# Reading substitutions in a minibinder against a structural protein

The target is a structural protein, possibly a single domain of it: MYAPQTLLIQKKNRTPDGIGGFKFDFEDFTTVKGYIDLASGTDQAVNQNAFIKESTHYAIIPQYVSGITEDMELVDEQGNTYSITYVDDPMGIHHHLEIYLTFKKE

The starting minibinder is: QRIEVPGYVIENIELSKKGPELYLEFRLKDGVPVILYVRYRKKENRFSLVVTVDGETSVYYLPAQ

The predicted pose of the binder on its target:
């Protein structure tokens, strides 16, 4: 039995830079309690798209949270940052979330 | 299979590596509602269990045999 950790979900903002391009930064979207583990991206999601196959990790969020999307990032309690590759609401019933992740080196 | 969570024991659940997932809703003998979601995690050869008992959700892992 694992204790959950606090996970920070960040979204990537883009704003016009005034010269035809965009500025990018990250801002906090929400924090959730959850569990992160290794995913082995090829063996769990035969019926899922290629992004799940490329995932290095997954997070189980033991409650439903709306608004998390694949262009967001997740930061764990240790400061590790992950790209979100797929947000799964198993069975579509809003019981919990399983968020698939790719670890960002740096 | 027998699954123990704080304050409760869940029995007679069959877990399969061949199925992608298991979802159950049931009530314990005292009427307490349970939601159980199980998925096989091949990398570590174990099941992840997301279990809600009376509205409180927890995550457990069971080694697969």
């Amino acid at each position: 039995m694992y204790a959950p950790q606090t996970l920070l979900i960040q979204k990537k903002n883009r704003t016009p830079d005034g010269i035809g391009g965009f500025k990018f930064d990250f801002e906090d979207f929400t924090t959730v309690k959850g569990y992160i583990d290794l995913a082995s991206g090829t063996d769990q999601a035969v019926n899922q798209n290629a992004f799940i196959k490329e995932s290095t990790h997954y997070a189980i969020i033991p409650q439903y949270v709306s608004g998390i999307t694949e262009d967001m990032e997740l930061v764990d309690e240790q400061g590790n940052t992950y790209s979100i590759t797929y947000v799964d609401d198993p069975m579509g019933i809003h019981h919990h979330l399983e968020i698939y992740l790719t670890f960002k080196k740096e | 299979q027998r699954i123990e969570v704080p304050g409760y024991v869940i029995e007679n659940i069959e877990l399969s590596k061949k199925g992608p997932e298991l979802y159950l809703e049931f009530r314990l003998k005292d009427g307490v509602p349970v939601i159980l979601y199980v998925r096989y995690r091949k990398k570590e050869n174990r099941f992840s269990l997301v279990v809600t008992v009376d509205g409180e959700t927890s995550v457990y892992y069971l080694p697969a045999q």

Every effect described here is judged from a modelled complex, so structures and outcomes alike are computed, not measured.

## 1. Y61->F

What happens when binder Y61, on strand 6, loses its hydroxyl?

The substitution is predicted to be beneficial, and this variant becomes the parent, the best design so far and the basis for further changes. Tyrosine rests against target Y2, whereas phenylalanine meets target I60. A wholly nonpolar ring may suit that aliphatic neighbour better.

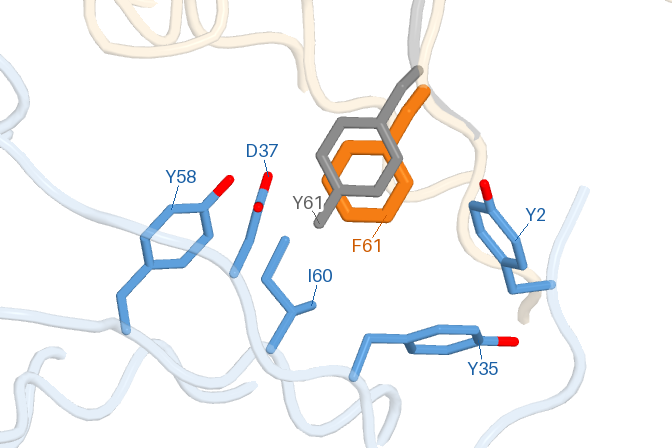
Y61->F, with the old side chain gray, the new one orange, and target residues including Y2, Y35 and I60 blue. Here and below, any dashes link polar atoms that lie close in one sampled model; the text counts only contacts that most of the models share.

## 2. Y37->W

How does a larger ring fare at binder position 37, on strand 4?

It is predicted to be deleterious, so the parent keeps Y37. Tryptophan preserves tyrosine's contacts with target P90 and H96 and adds M91, while binder F61 reaches target Y2. These gains do not explain the result, though the bulkier ring may fit less comfortably.

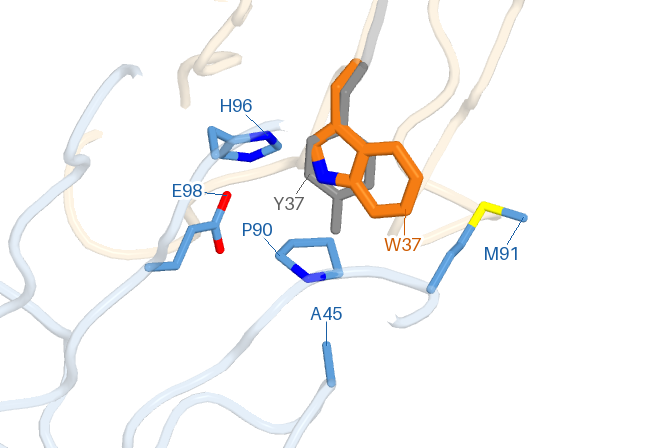
Y37->W beside target P90, M91 and H96.

## 3. I35->H and R41->K

What follows when binder strand 4 takes both histidine at 35 and lysine at 41?

The pair is predicted to be strongly deleterious and is dropped. In the parent, I35 lies against target H95, while R41 touches target Y58, forms a salt bridge with E98 and hydrogen-bonds to Y100. The variant cannot be placed reliably on the target. Lysine may fail to reproduce arginine's network, but neither substitution can be blamed alone.

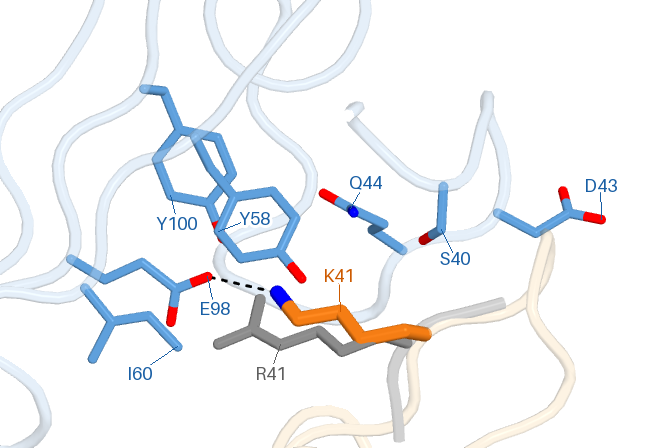
R41->K near target Y58, E98 and Y100.

## 4. R39->Y

What does tyrosine do in place of binder R39, on strand 4?

A strongly deleterious effect is predicted, and the parent stands. Arginine touches target Q44, pairs with E98 and hydrogen-bonds to Y100. With tyrosine, no dependable arrangement of the complex emerges, perhaps because a rigid ring is hard to accommodate among these polar groups.

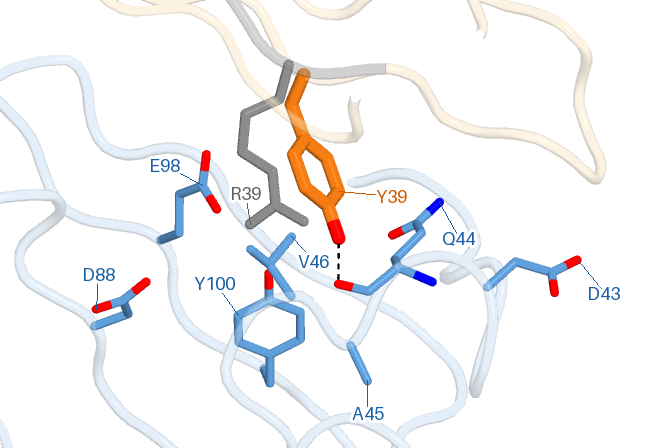
R39->Y near target Q44, E98 and Y100.

## 5. R39->L

How does leucine fare at the same binder position?

This variant is predicted to be deleterious and is set aside. Leucine only grazes target E98 and Y100, making neither of arginine's polar bonds. A hydrophobic group beside a carboxylate may also hinder its access to water.

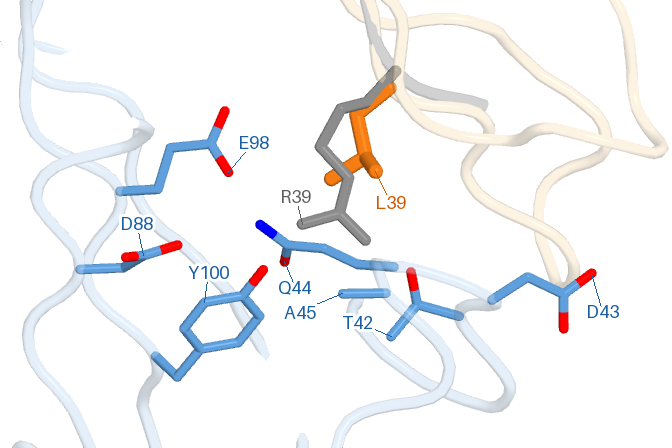
R39->L beside target D88, E98 and Y100.

## 6. Y37->T

What if binder Y37 becomes a small, branched threonine?

The change is predicted to be strongly deleterious, so Y37 stays. The parent's ring lies against target P90 and H96, while the variant's position is too uncertain to assign contacts. Threonine is probably too short to cover that surface.

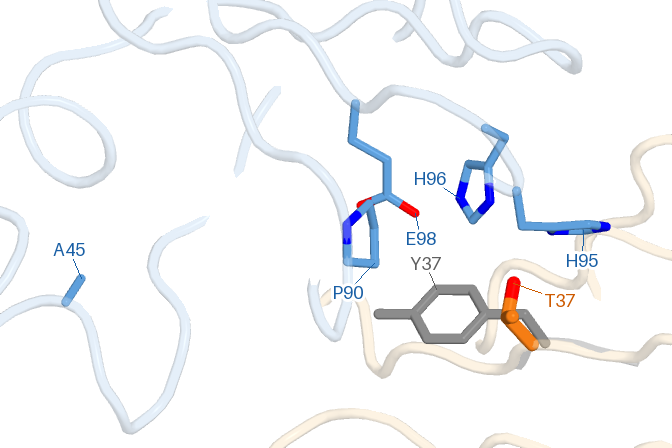
Y37->T near target P90, H95 and H96.

## 7. P33->K

What comes of replacing binder P33, on strand 4, with lysine?

Lysine is predicted to be deleterious and is not kept. Neither residue touches the target consistently, and a new contact between binder F61 and target Y2 does not explain the decline. Proline may help shape the binder's backbone here.

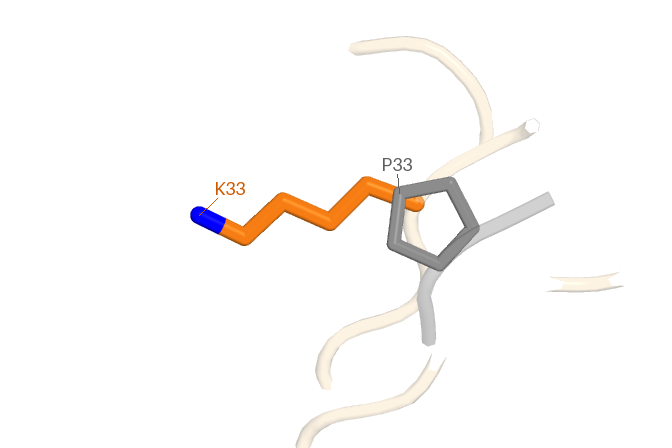
P33->K, with no target residue close enough to show.

## 8. K43->A and E44->R

How does a binder loop respond to alanine at 43 together with arginine at 44?

Together they are predicted to be beneficial, and both enter the parent. E44 held a negative charge near target D37, whereas R44 forms a salt bridge with it and touches target L38. A43 settles against target L38, A39 and S40, which lysine only brushed. Elsewhere, binder R41 gains a hydrogen bond to target Y58. Turning repulsion into attraction is a plausible cause, although the substitutions are not tested separately.

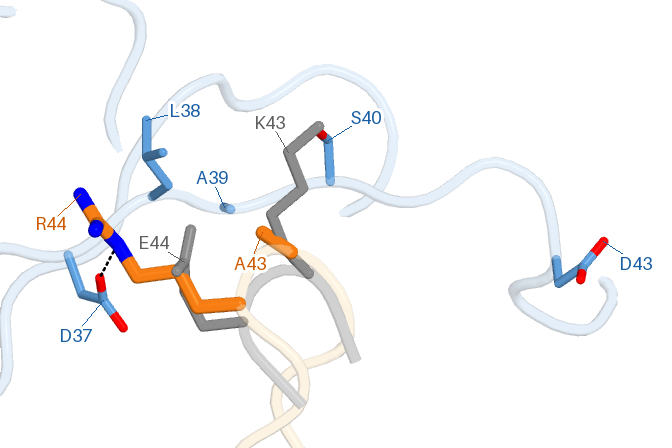
K43->A and E44->R beside target D37, L38, A39 and S40.

## 9. F61->W

What is the effect of enlarging binder F61 to tryptophan?

The effect is predicted to be neutral, and F61 remains. Tryptophan keeps the contact with target Y35, trades I60 for Y2 and hydrogen-bonds to Y58. Binder R41 loses its own bond to that tyrosine, so gains and losses may cancel.

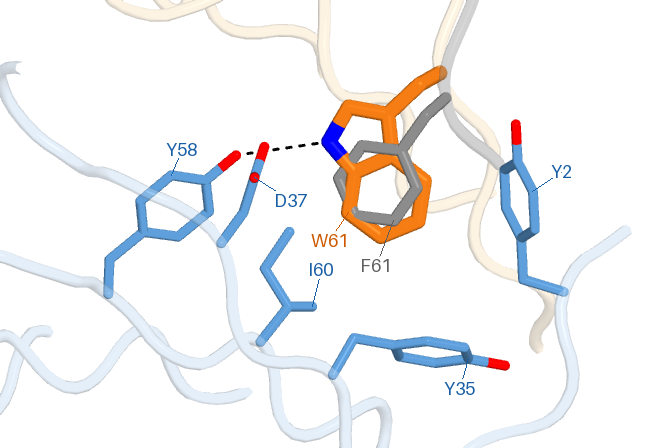
F61->W among target Y2, Y35, Y58 and I60.

## 10. Y37->Q

How does a flexible amide compare with the ring of binder Y37?

Glutamine is predicted to be strongly deleterious, leaving the parent unchanged. It touches and hydrogen-bonds to target H96 but gives up tyrosine's contact with P90. Binder V50 also loses target H95, and binder R41 its bond to target Y58. The new hydrogen bond apparently cannot replace a broad aromatic face.

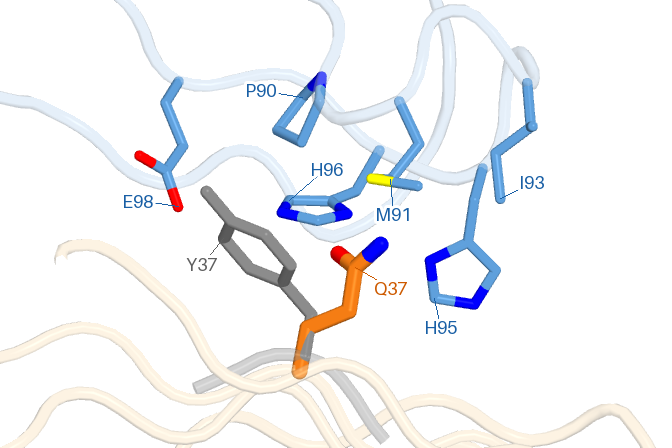
Y37->Q near target P90, H95 and H96.

## 11. R46->N

What happens when binder R46, on strand 5, becomes asparagine?

The variant is predicted to be neutral and is not carried forward. Arginine's salt bridge to target D37 disappears, and asparagine finds no lasting partner. Binder R44 now packs against target D37 as well, which may make a second positive charge dispensable.

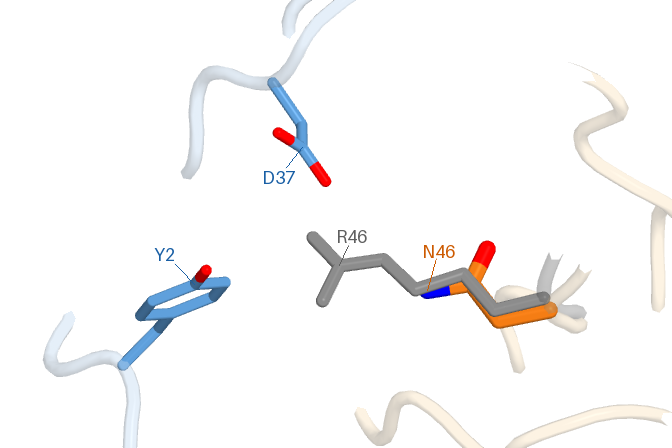
R46->N with target Y2 and D37.

## 12. R39->S

What does a small, polar serine do at binder position 39?

Serine is predicted to be neutral, and the parent retains R39. The salt bridge to target E98 and hydrogen bond to Y100 give way to a glancing contact with E98, so those bonds seem unnecessary in this parent. Tyrosine and leucine may have suffered from their hydrophobic bulk, though they were tried before the loop changed.

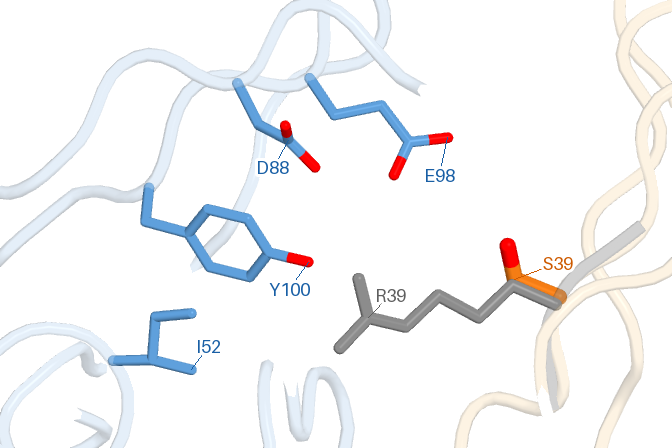
R39->S near target D88, E98 and Y100.

## 13. Y37->F and A43->K

What if binder Y37 loses its hydroxyl while position 43 returns to lysine?

The combination is predicted to be neutral, and neither change is adopted. Phenylalanine keeps target P90 and H96 and adds M91, I93 and H95. Lysine, like alanine, lies against target L38, A39 and S40. Unless opposing effects cancel, the ring matters more than the hydroxyl at 37, and position 43 accepts either residue.

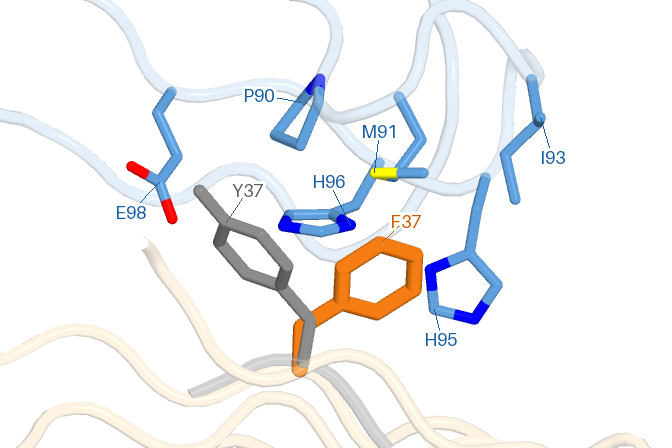
Y37->F among target P90, M91, I93, H95 and H96.

## 14. Y37->L and V50->N

How does the binder fare with leucine at 37 and asparagine at 50, on neighbouring strands?

This pairing is predicted to be strongly deleterious and is discarded. Leucine holds target P90 but loses H96. V50 touched target I60, H95 and H96, whereas asparagine keeps only H96 of these and hydrogen-bonds to it and to E98. Binder R41 also loses its hydrogen bonds to target Y58 and Y100. Reduced packing and a disturbed polar network could both contribute, and each substitution's share is unknown.

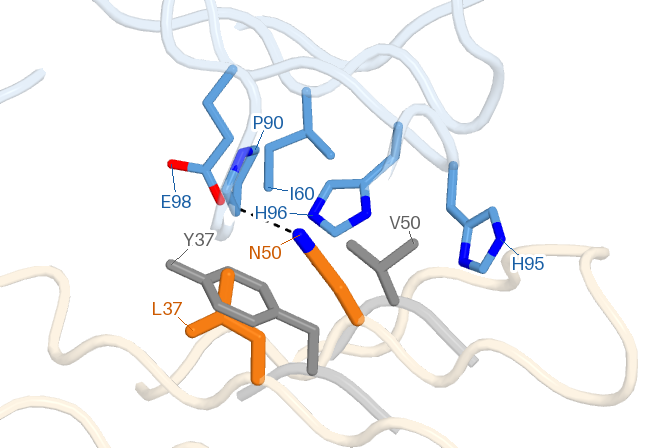
Y37->L and V50->N near target I60, P90, H95, H96 and E98.

## 15. K42->V

What results from putting valine at binder loop position 42?

A neutral result is predicted, so K42 stays. Lysine skims target S40, T42 and D43, while valine sits more closely against them and adds a backbone hydrogen bond to D43. The closer fit brings no evident advantage, for reasons the contacts do not reveal.

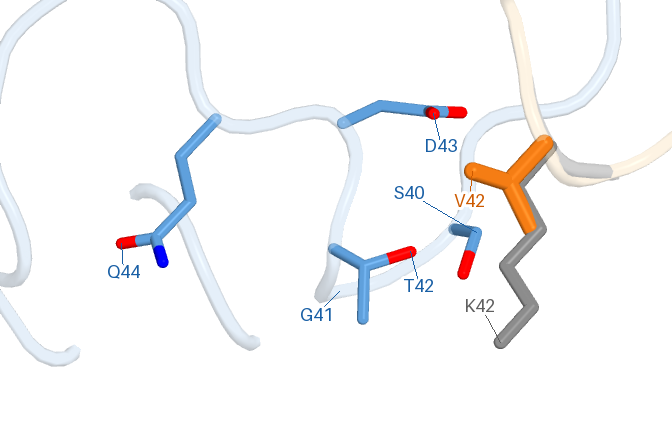
K42->V beside target S40, T42 and D43.

## 16. V38->A

What does trimming binder V38, on strand 4, to alanine do?

It is predicted to be beneficial, and A38 joins the parent. Neither side chain has a stable contact with the target. However, binder R39 gains a hydrogen bond to the backbone of target D43, and binder A43 gains a backbone hydrogen bond to the same residue. The effect may be indirect, through a small adjustment of the strand and loop.

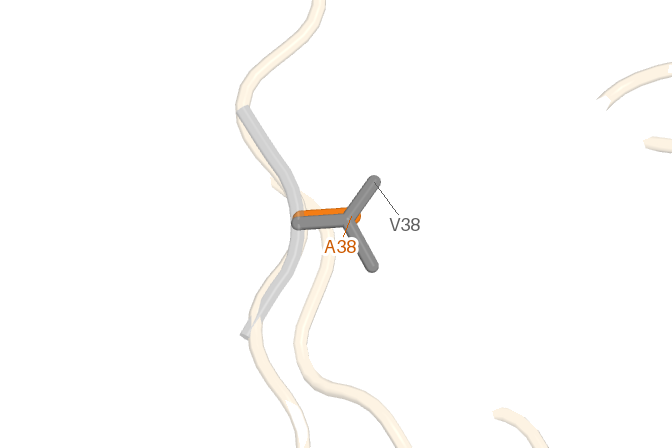
V38->A, with no target residue near enough to draw.

## 17. Y60->V

How does valine compare with binder Y60, on strand 6?

Valine is predicted to be beneficial and is kept. Tyrosine leans on target M1, which valine hardly reaches, and the hydrogen bonds from binder R39 and A43 to target D43 vanish. The contacts do not account for the gain, though valine's preference for β-strands might.

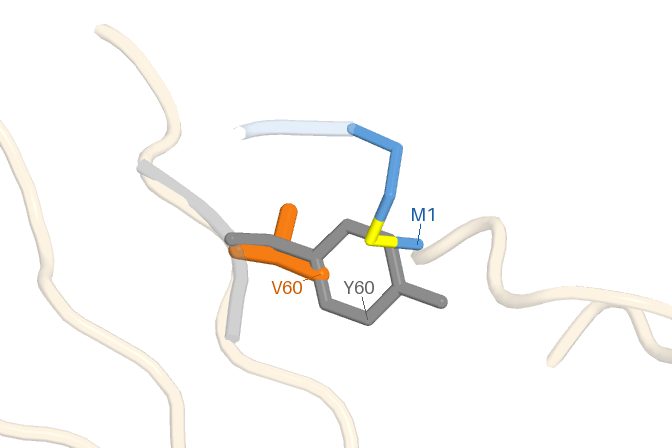
Y60->V beside target M1.

## The resulting design and what the predictions favor

The best design overall carries Y61->F, K43->A, E44->R, V38->A and Y60->V. Together they are predicted to be strongly beneficial relative to the start, and the interface is modelled with confidence.

Its sequence is: QRIEVPGYVIENIELSKKGPELYLEFRLKDGVPVILYARYRKARNRFSLVVTVDGETSVVFLPAQ

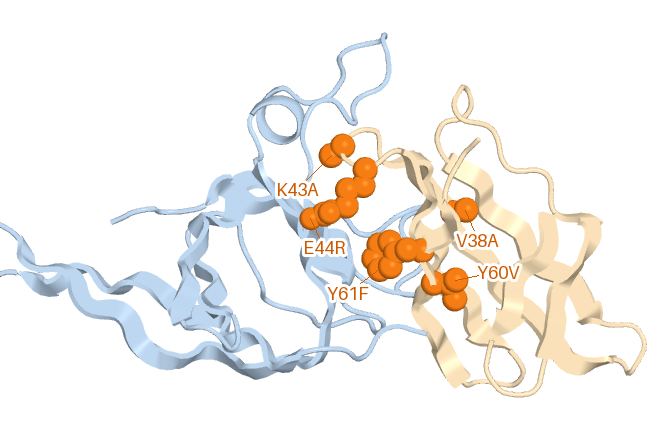
The final complex, with the target pale blue, the binder pale orange and side chains that differ from the start as orange spheres.

The predictions favor a single aromatic ring at binder position 37, against target P90 and H96, and phenylalanine at 61, against target Y2, Y35 and I60, where tryptophan does about as well. Binder I35 and V50 extend the nonpolar contact around target H95, while binder R41 links target Y58, E98 and Y100. These three appear worth keeping, although each was changed only as part of a pair.

Near target D37, the predictions favor a positive charge, with arginine at binder position 44 apparently making R46 optional. Binder positions 42 and 43 seem tolerant, and position 39 accepts arginine or serine. Alanine at 38, valine at 60 and proline at 33 are preferred despite little or no target contact.

The predictions argue against tryptophan or nonaromatic residues at binder position 37, bulky hydrophobic residues at 39, and probably a negative charge facing target D37. They also disfavor the variants that trade packing around target H96 for hydrogen bonds.